The target was a PspA/IM30 family protein from Chloroflexota, possibly a single domain of it. The site ran along a helical face where small and hydrophobic side chains lay beside glutamates and lysines.

Target sequence: MGLMEKLRKGVVEVAEEAEKAARIGRLKTEISGFNEQKARILREIGQRVIAVYAEGGRTDPDFSAEWGQIQQLDAEIAQREAEIEKTKSSV

Starting minibinder, 93 residues: SPEEKRIIAKVRKLAAKVLSKEQADALNAELDEVEDVIDLNDAVIAAAEANPDESNLDDAKVLRKLASKRGEKLQRALDILKEIEKEQEEAAN

This is the structural model for those sequences.
């Protein structure tokens, strides 16, 4: 096999590996976009459930345990936000 | 990868020196497509490392391995061009 044919064959092999990588990259980008869409929908569903509990309602299935967890986390966040403001004021 | 791009630049430079215009144009067209894929995959790897989870890191691993294989093949292409250059220099003497 001549040197020119070896060169062309080597470049074809690079192109083949590049094509595999391109397919993976494009598919991964599409999956990432779908996961972002799912995350937005899941967040909307959760927000609707939380709104029901915040108004004193209930749901079926029951998420009152999860609502309690969110309320506790909100308390933890508020405490730390208050500590941040106190620290900023003491400068 | 940056290493692939460095090797491609050397390939283009030596190809312009030792190949006909027609041959170099054909090679450069193929290398242009390869560089587009390199840029895409470098971006995917960077995104995976910026927001790591098991799936993203596994994909980055695969893409890095493919990039390493491409780099080895690109180096072989450069070595072949160096052989062509040597033969031309010997024929001129």

The binder laid its second and third helices along the target from Leu3 to Lys28. Nothing was measured at the bench: every structure and outcome was computed. Below, swapped residues are always the binder's, and the partners they touch are the target's.

## Mutant 1: positions 66 and 81

Leu66→Lys/Leu81→Met changed two helix 3 leucines, which rested on target Ala21 and Leu7 respectively. Introducing the pair lowered predicted affinity sharply. No reliable pose emerged. A charge beside Ala21 may have been costly, but I could not separate the two swaps.

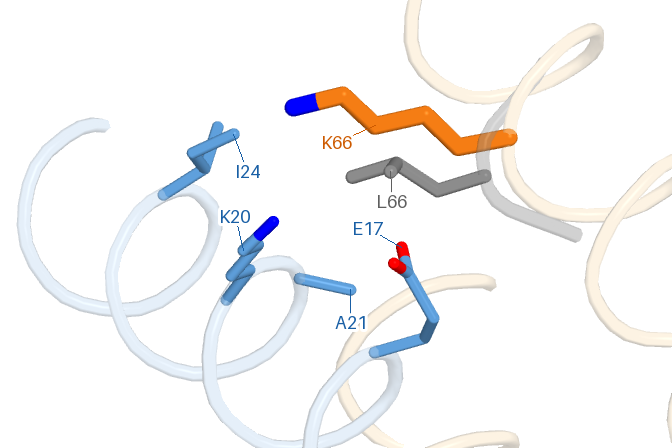
Leu66→Lys near target Glu17, Lys20, Ala21 and Ile24, with the old side chain gray, the new one orange and target residues blue. These views use one predicted model apiece and draw its polar contacts as dashes; only those that persist from model to model count as bonds in the text.

## Mutant 2: positions 56 and 81

Asn56→Thr/Leu81→Tyr replaced a hydrogen-bond partner of target Lys28 and the leucine against Leu7. My read was a large loss in predicted affinity. The binder could not be placed with confidence; threonine may have fallen short of the lysine, or tyrosine crowded Leu7.

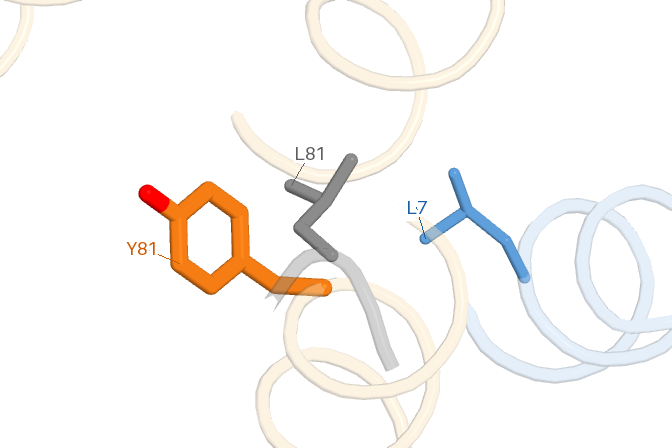
Leu81→Tyr beside target Leu7.

## Mutant 3: position 30

Glu30→Leu removed a helix 2 charge lying against target Val11. This binder was predicted to engage about as tightly as the start, which stayed the best design so far. Leucine still touched Val11, and binder Val34 and Leu40 picked up Ala15 and Ala22, to no evident benefit.

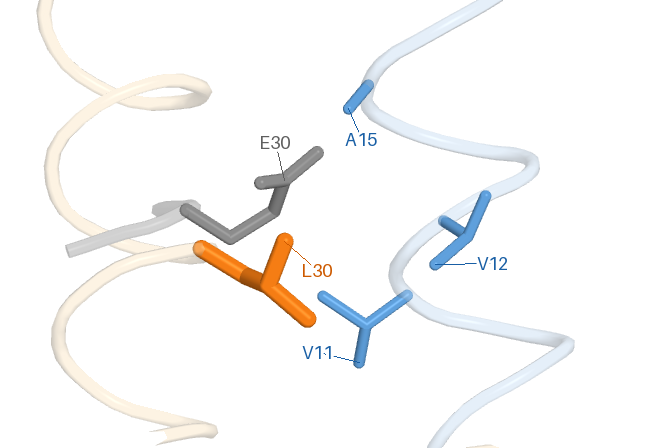
Glu30→Leu with target Val11, Val12 and Ala15.

## Mutant 4: positions 55 and 70

Ser55→Ala/Arg70→Tyr altered a serine that grazed target Lys28 and an arginine lying over Glu17 and Ala18. Together the swaps cut modelled affinity severely, leaving the pose uncertain. Perhaps the rigid ring fitted poorly where arginine could bend, though the alanine may have contributed.

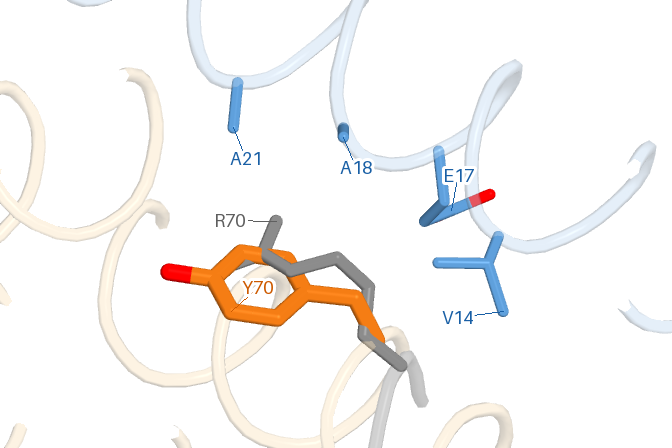
Arg70→Tyr among target Val14, Glu17, Ala18 and Ala21.

## Mutant 5: positions 73 and 76

In Lys73→Met/Arg76→Leu, the lysine had covered target Glu13 and Val14 and formed a salt bridge with Glu17; the arginine had no consistent partner. I read this as a steep drop in computed affinity. No convincing complex formed, possibly because two positive charges had vanished beside an acidic patch.

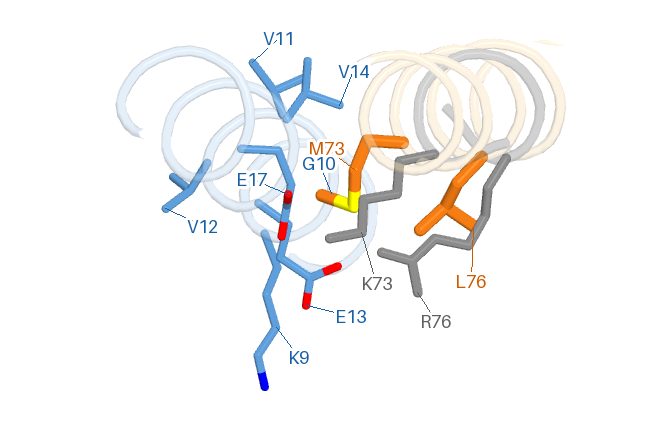
Lys73→Met/Arg76→Leu opposite the target stretch including Glu13, Val14 and Glu17.

## Mutant 6: position 63

Leu63→Lys changed the helix 3 residue seated on target Ala21 and Ile24. The resulting binder was predicted to hold far less tightly than the start. Its placement became unreliable, suggesting that this nonpolar patch could not repay the cost of stripping water from a charge.

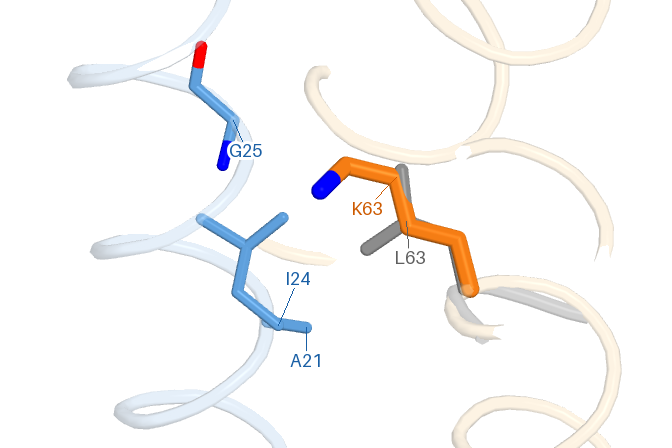
Leu63→Lys facing target Ala21, Ile24 and Gly25.

## Mutant 7: position 70

Arg70→Ile put a compact, branched side chain where arginine had lain across target Glu17 and Ala18. The swap raised predicted affinity and was carried forward in the new best design so far. Isoleucine kept both partners, and binder Lys69 now reached Glu17, although Lys73 lost its salt bridge there. The spot probably suited compact nonpolar packing better than a long, flexible cation.

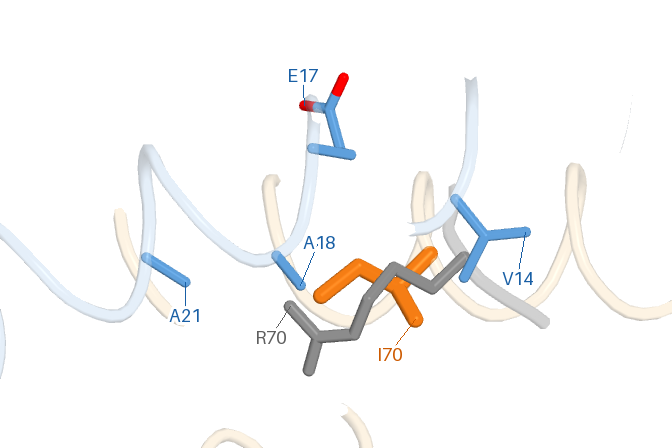
Arg70→Ile with target Val14, Glu17, Ala18 and Ala21.

## Mutant 8: positions 37 and 56

Val37→Phe/Asn56→Tyr enlarged a helix 2 valine nestled among target Ala18, Ala21 and Ala22, and the asparagine bonded to Lys28. My reading was a heavy loss in expected affinity. There was no trustworthy pose. Alanines let helices approach closely, so phenylalanine may have wedged them apart, though tyrosine could also have been responsible.

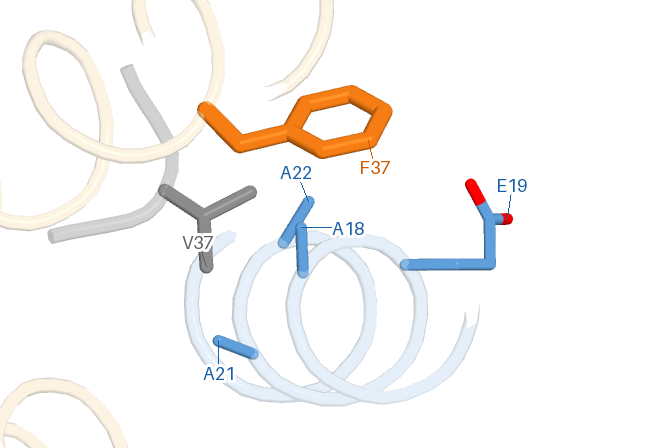
Val37→Phe against target Ala18, Glu19, Ala21 and Ala22.

## Mutant 9: position 63

Leu63→Glu brought an acid to the contact with target Ala21 and Ile24. This binder was modelled as engaging much more weakly than the best design so far, and it found no dependable pose. With both charges failing here, the likely requirement was hydrophobicity.

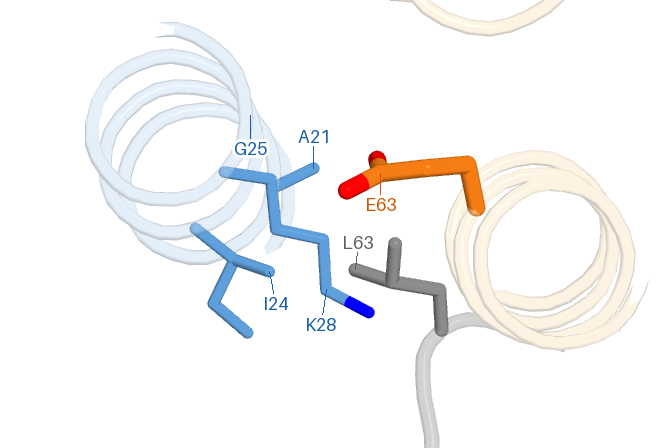
Leu63→Glu near target Ala21, Ile24, Gly25 and Lys28.

## Mutant 10: position 23

Gln23→Ala trimmed a helix 2 side chain that leaned on target Met4. Introducing it lowered predicted affinity greatly. Alanine made no lasting contact, so glutamine, although polar, apparently supplied useful packing through its length.

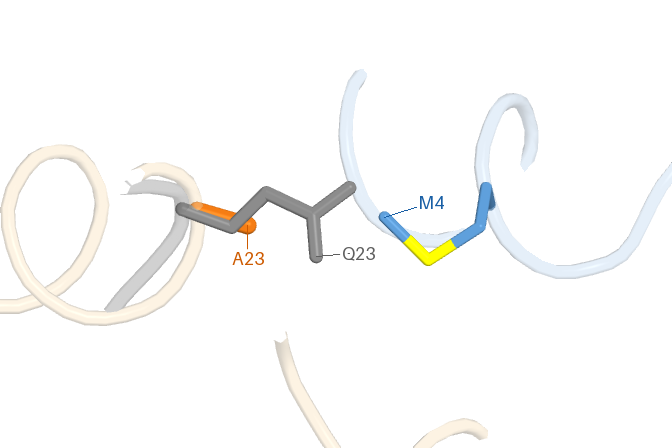
Gln23→Ala beside target Met4.

## Mutant 11: positions 40 and 44

Leu40→Asn/Val44→Trp changed helix 2 where leucine met target Gly25 and Arg26, and valine met Gly25 and Lys28. I saw probably no real difference in predicted affinity, and neither swap was kept. Asparagine only brushed Gly25, while tryptophan covered Lys28 and Thr29. Binder Asn56 lost its hydrogen bond to Lys28 and Asp59 its packing there, so gains and losses may have cancelled.

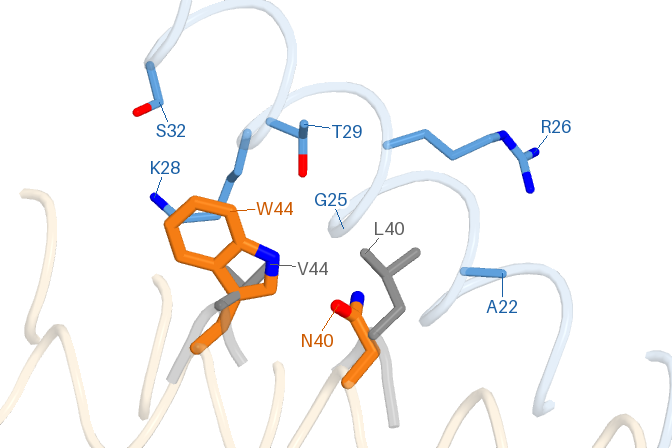
Leu40→Asn/Val44→Trp around target Gly25, Arg26, Lys28 and Thr29.

## Mutant 12: position 66

Leu66→His replaced a leucine that by now touched target Glu17, Lys20 and Ala21. The binder bearing it was predicted to engage about as tightly as the best design so far, and was set aside. Histidine hydrogen-bonded to Glu17 and still covered the other two, while binder Asn41 bonded to the Ala21 backbone. The ring seemed an adequate substitute for leucine's bulk.

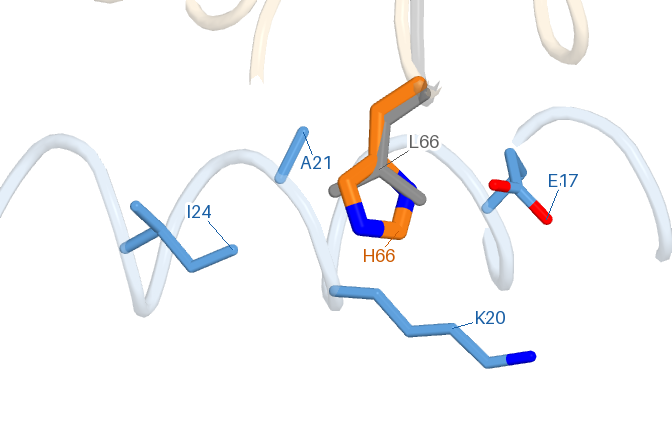
Leu66→His with target Glu17, Lys20, Ala21 and Ile24.

## Mutant 13: position 66

Leu66→Asn put a small amide at that same contact with target Glu17, Lys20 and Ala21. It reduced computed affinity drastically, and the docking became uncertain. Since histidine had been tolerated, I suspected inadequate packing surface more than polarity alone.

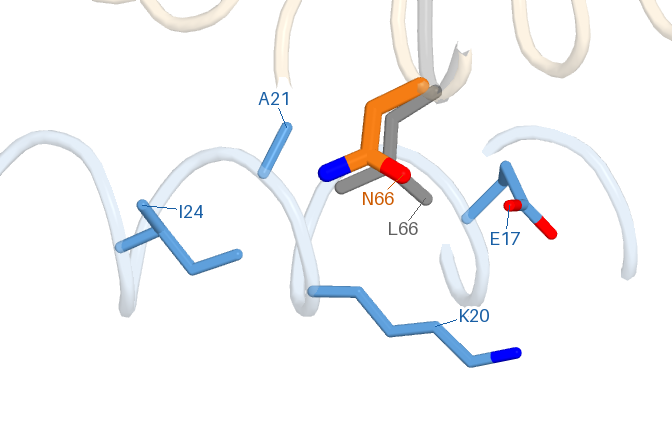
Leu66→Asn with target Glu17, Lys20, Ala21 and Ile24.

## Mutant 14: positions 56 and 77

Asn56→Val/Ala77→Arg exchanged the hydrogen-bond partner of target Lys28 and a helix 3 alanine that scarcely reached Leu7. My read was a major loss in predicted affinity. No pose was credible. Valine's side chain cannot hydrogen-bond, and arginine may have been awkward beside a nonpolar surface; either might explain it.

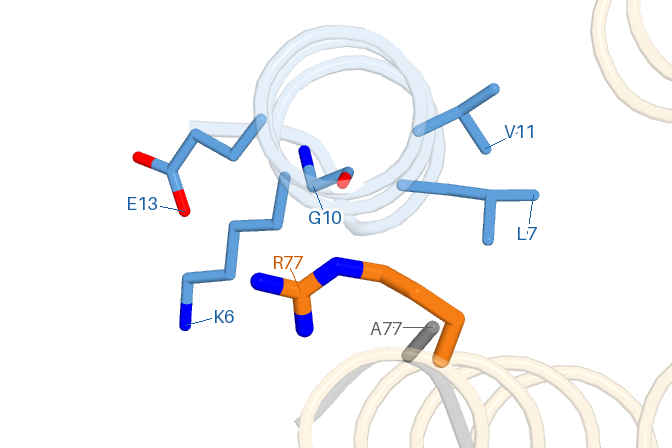
Ala77→Arg near target Lys6, Leu7, Gly10, Val11 and Glu13.

## Mutant 15: positions 77 and 83

Ala77→Ile/Glu83→Arg changed that alanine near target Leu7 and a glutamate resting on Leu3. This binder was expected to hold about as tightly as the best design so far, which stayed in place. Isoleucine reached Gly10, Val11 and Val14, but binder Leu27 lost Val11. Arginine kept Leu3 while approaching target Lys6, where repulsion may have offset any improved packing.

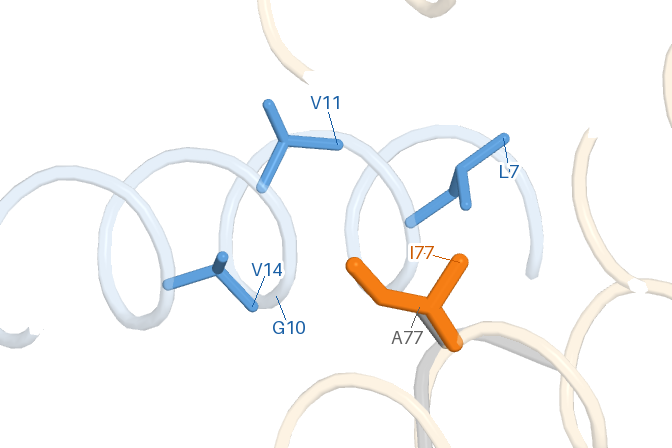
Ala77→Ile facing target Leu7, Gly10, Val11 and Val14.

## Mutant 16: position 19

Leu19→Val shortened a loop residue spanning target Met4 and Leu7. The swap lowered modelled affinity steeply. Valine retained only Met4, and binder Gln23 lost its own contact with that methionine. Leucine's reach probably held this end of the interface together.

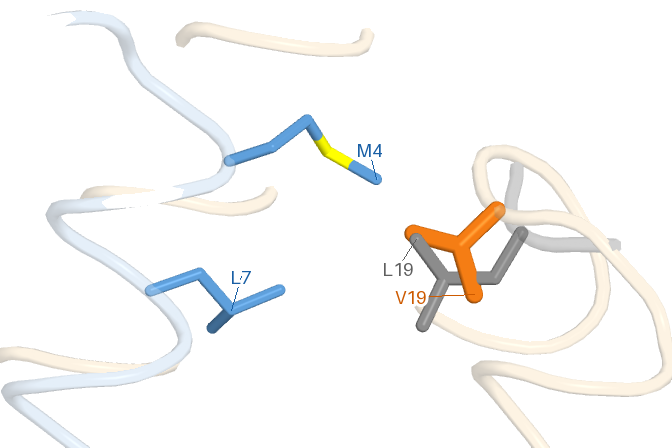
Leu19→Val beside target Met4 and Leu7.

## Mutant 17: positions 19 and 70

Leu19→Phe/Ile70→Gly enlarged the residue on target Met4 and Leu7 and removed the side chain over Glu17 and Ala18. I took the prediction as a large loss of affinity. The binder had no settled placement. Glycine gives up packing and tends to destabilize helices, but a poorly fitting phenylalanine was also possible.

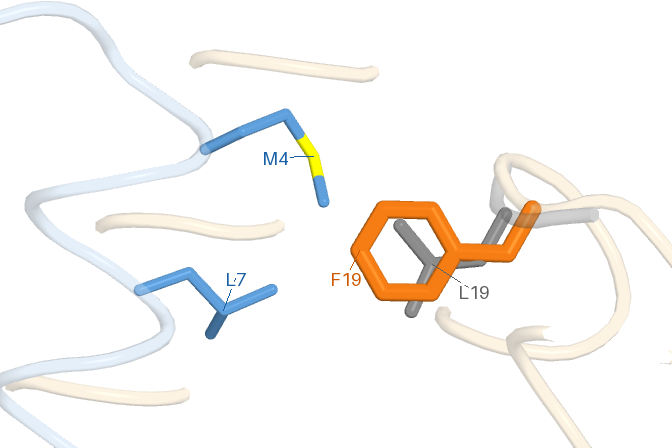
Leu19→Phe beside target Met4 and Leu7.

## Mutant 18: positions 30 and 40

Glu30→Thr/Leu40→His replaced the glutamate on target Val11 and the leucine on Gly25 and Arg26. The binder bearing both was predicted to engage far more tightly, and became the best design so far. Threonine stayed on Val11. Histidine lay against Gly25 and Thr29, hydrogen-bonding to Thr29 and the Gly25 backbone.

Nearby, binder Asn41 bonded to the Ala21 backbone, Val34 took over target Ala18 from Val37, and Val44 left Gly25. Glycine leaves its backbone accessible, which made histidine's bonds an appealing explanation, but neither swap was tested alone.

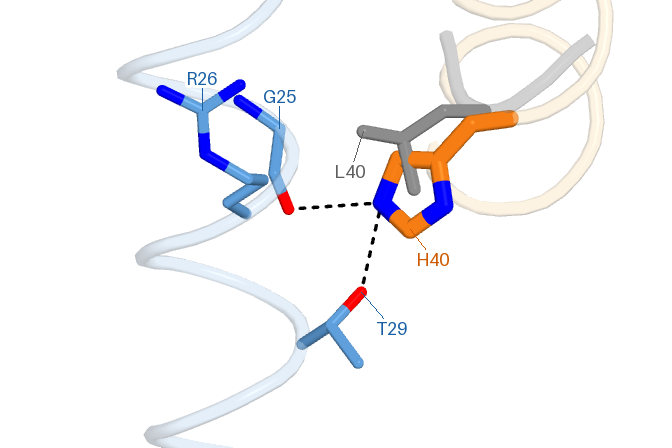
Leu40→His with target Gly25, Arg26 and Thr29.

## Mutant 19: positions 34 and 73

Val34→Asn/Lys73→Arg altered the valine on target Val14 and Ala18 and the lysine along Glu13, Val14 and Glu17. Introducing them lowered predicted affinity sharply, with no reliable pose to inspect. Arginine preserved the charge, so I leaned toward blaming an amide on a nonpolar patch, though arginine's bulk could have mattered.

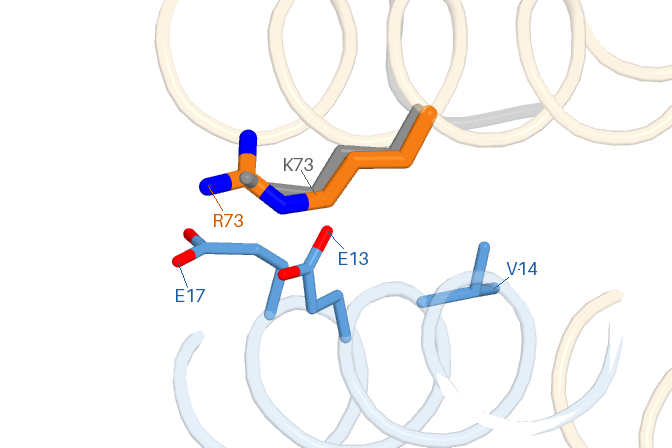
Lys73→Arg alongside target Glu13, Val14 and Glu17.

## What this target wants

The best design overall was mutant 18, carrying Glu30→Thr/Leu40→His/Arg70→Ile. Its interface was modelled confidently, and its predicted binding was far better than the start's.

Final sequence: SPEEKRIIAKVRKLAAKVLSKEQADALNATLDEVEDVIDHNDAVIAAAEANPDESNLDDAKVLRKLASKIGEKLQRALDILKEIEKEQEEAAN

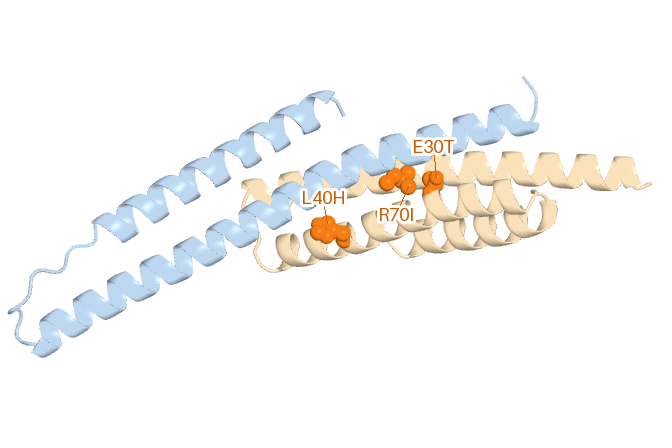
The final complex, with the target pale blue, the binder pale orange and the side chains from Glu30→Thr/Leu40→His/Arg70→Ile as orange spheres.

The predictions favored a compact hydrophobic core: binder Ile70 over target Glu17 and Ala18, Leu63 against Ile24, and probably the valines at 34 and 37 along Val14 and the alanines. Position 66 accepted leucine or histidine. Near target Met4, they favored the reach of Leu19 and Gln23. Thr30 and His40 were favored as a pair, with histidine bonding to target Gly25 and Thr29. Less directly, they supported keeping Asn56 by target Lys28 and positive charges at 73 and 76 near Glu13 and Glu17.

They disfavored either charge at binder position 63, asparagine at 66, and shorter side chains at 19 or 23. Aromatic rings at 37 or 70, glycine at 70 and asparagine at 34 also looked risky, though only in paired swaps. Extra hydrophobic contacts did not reliably raise predicted affinity.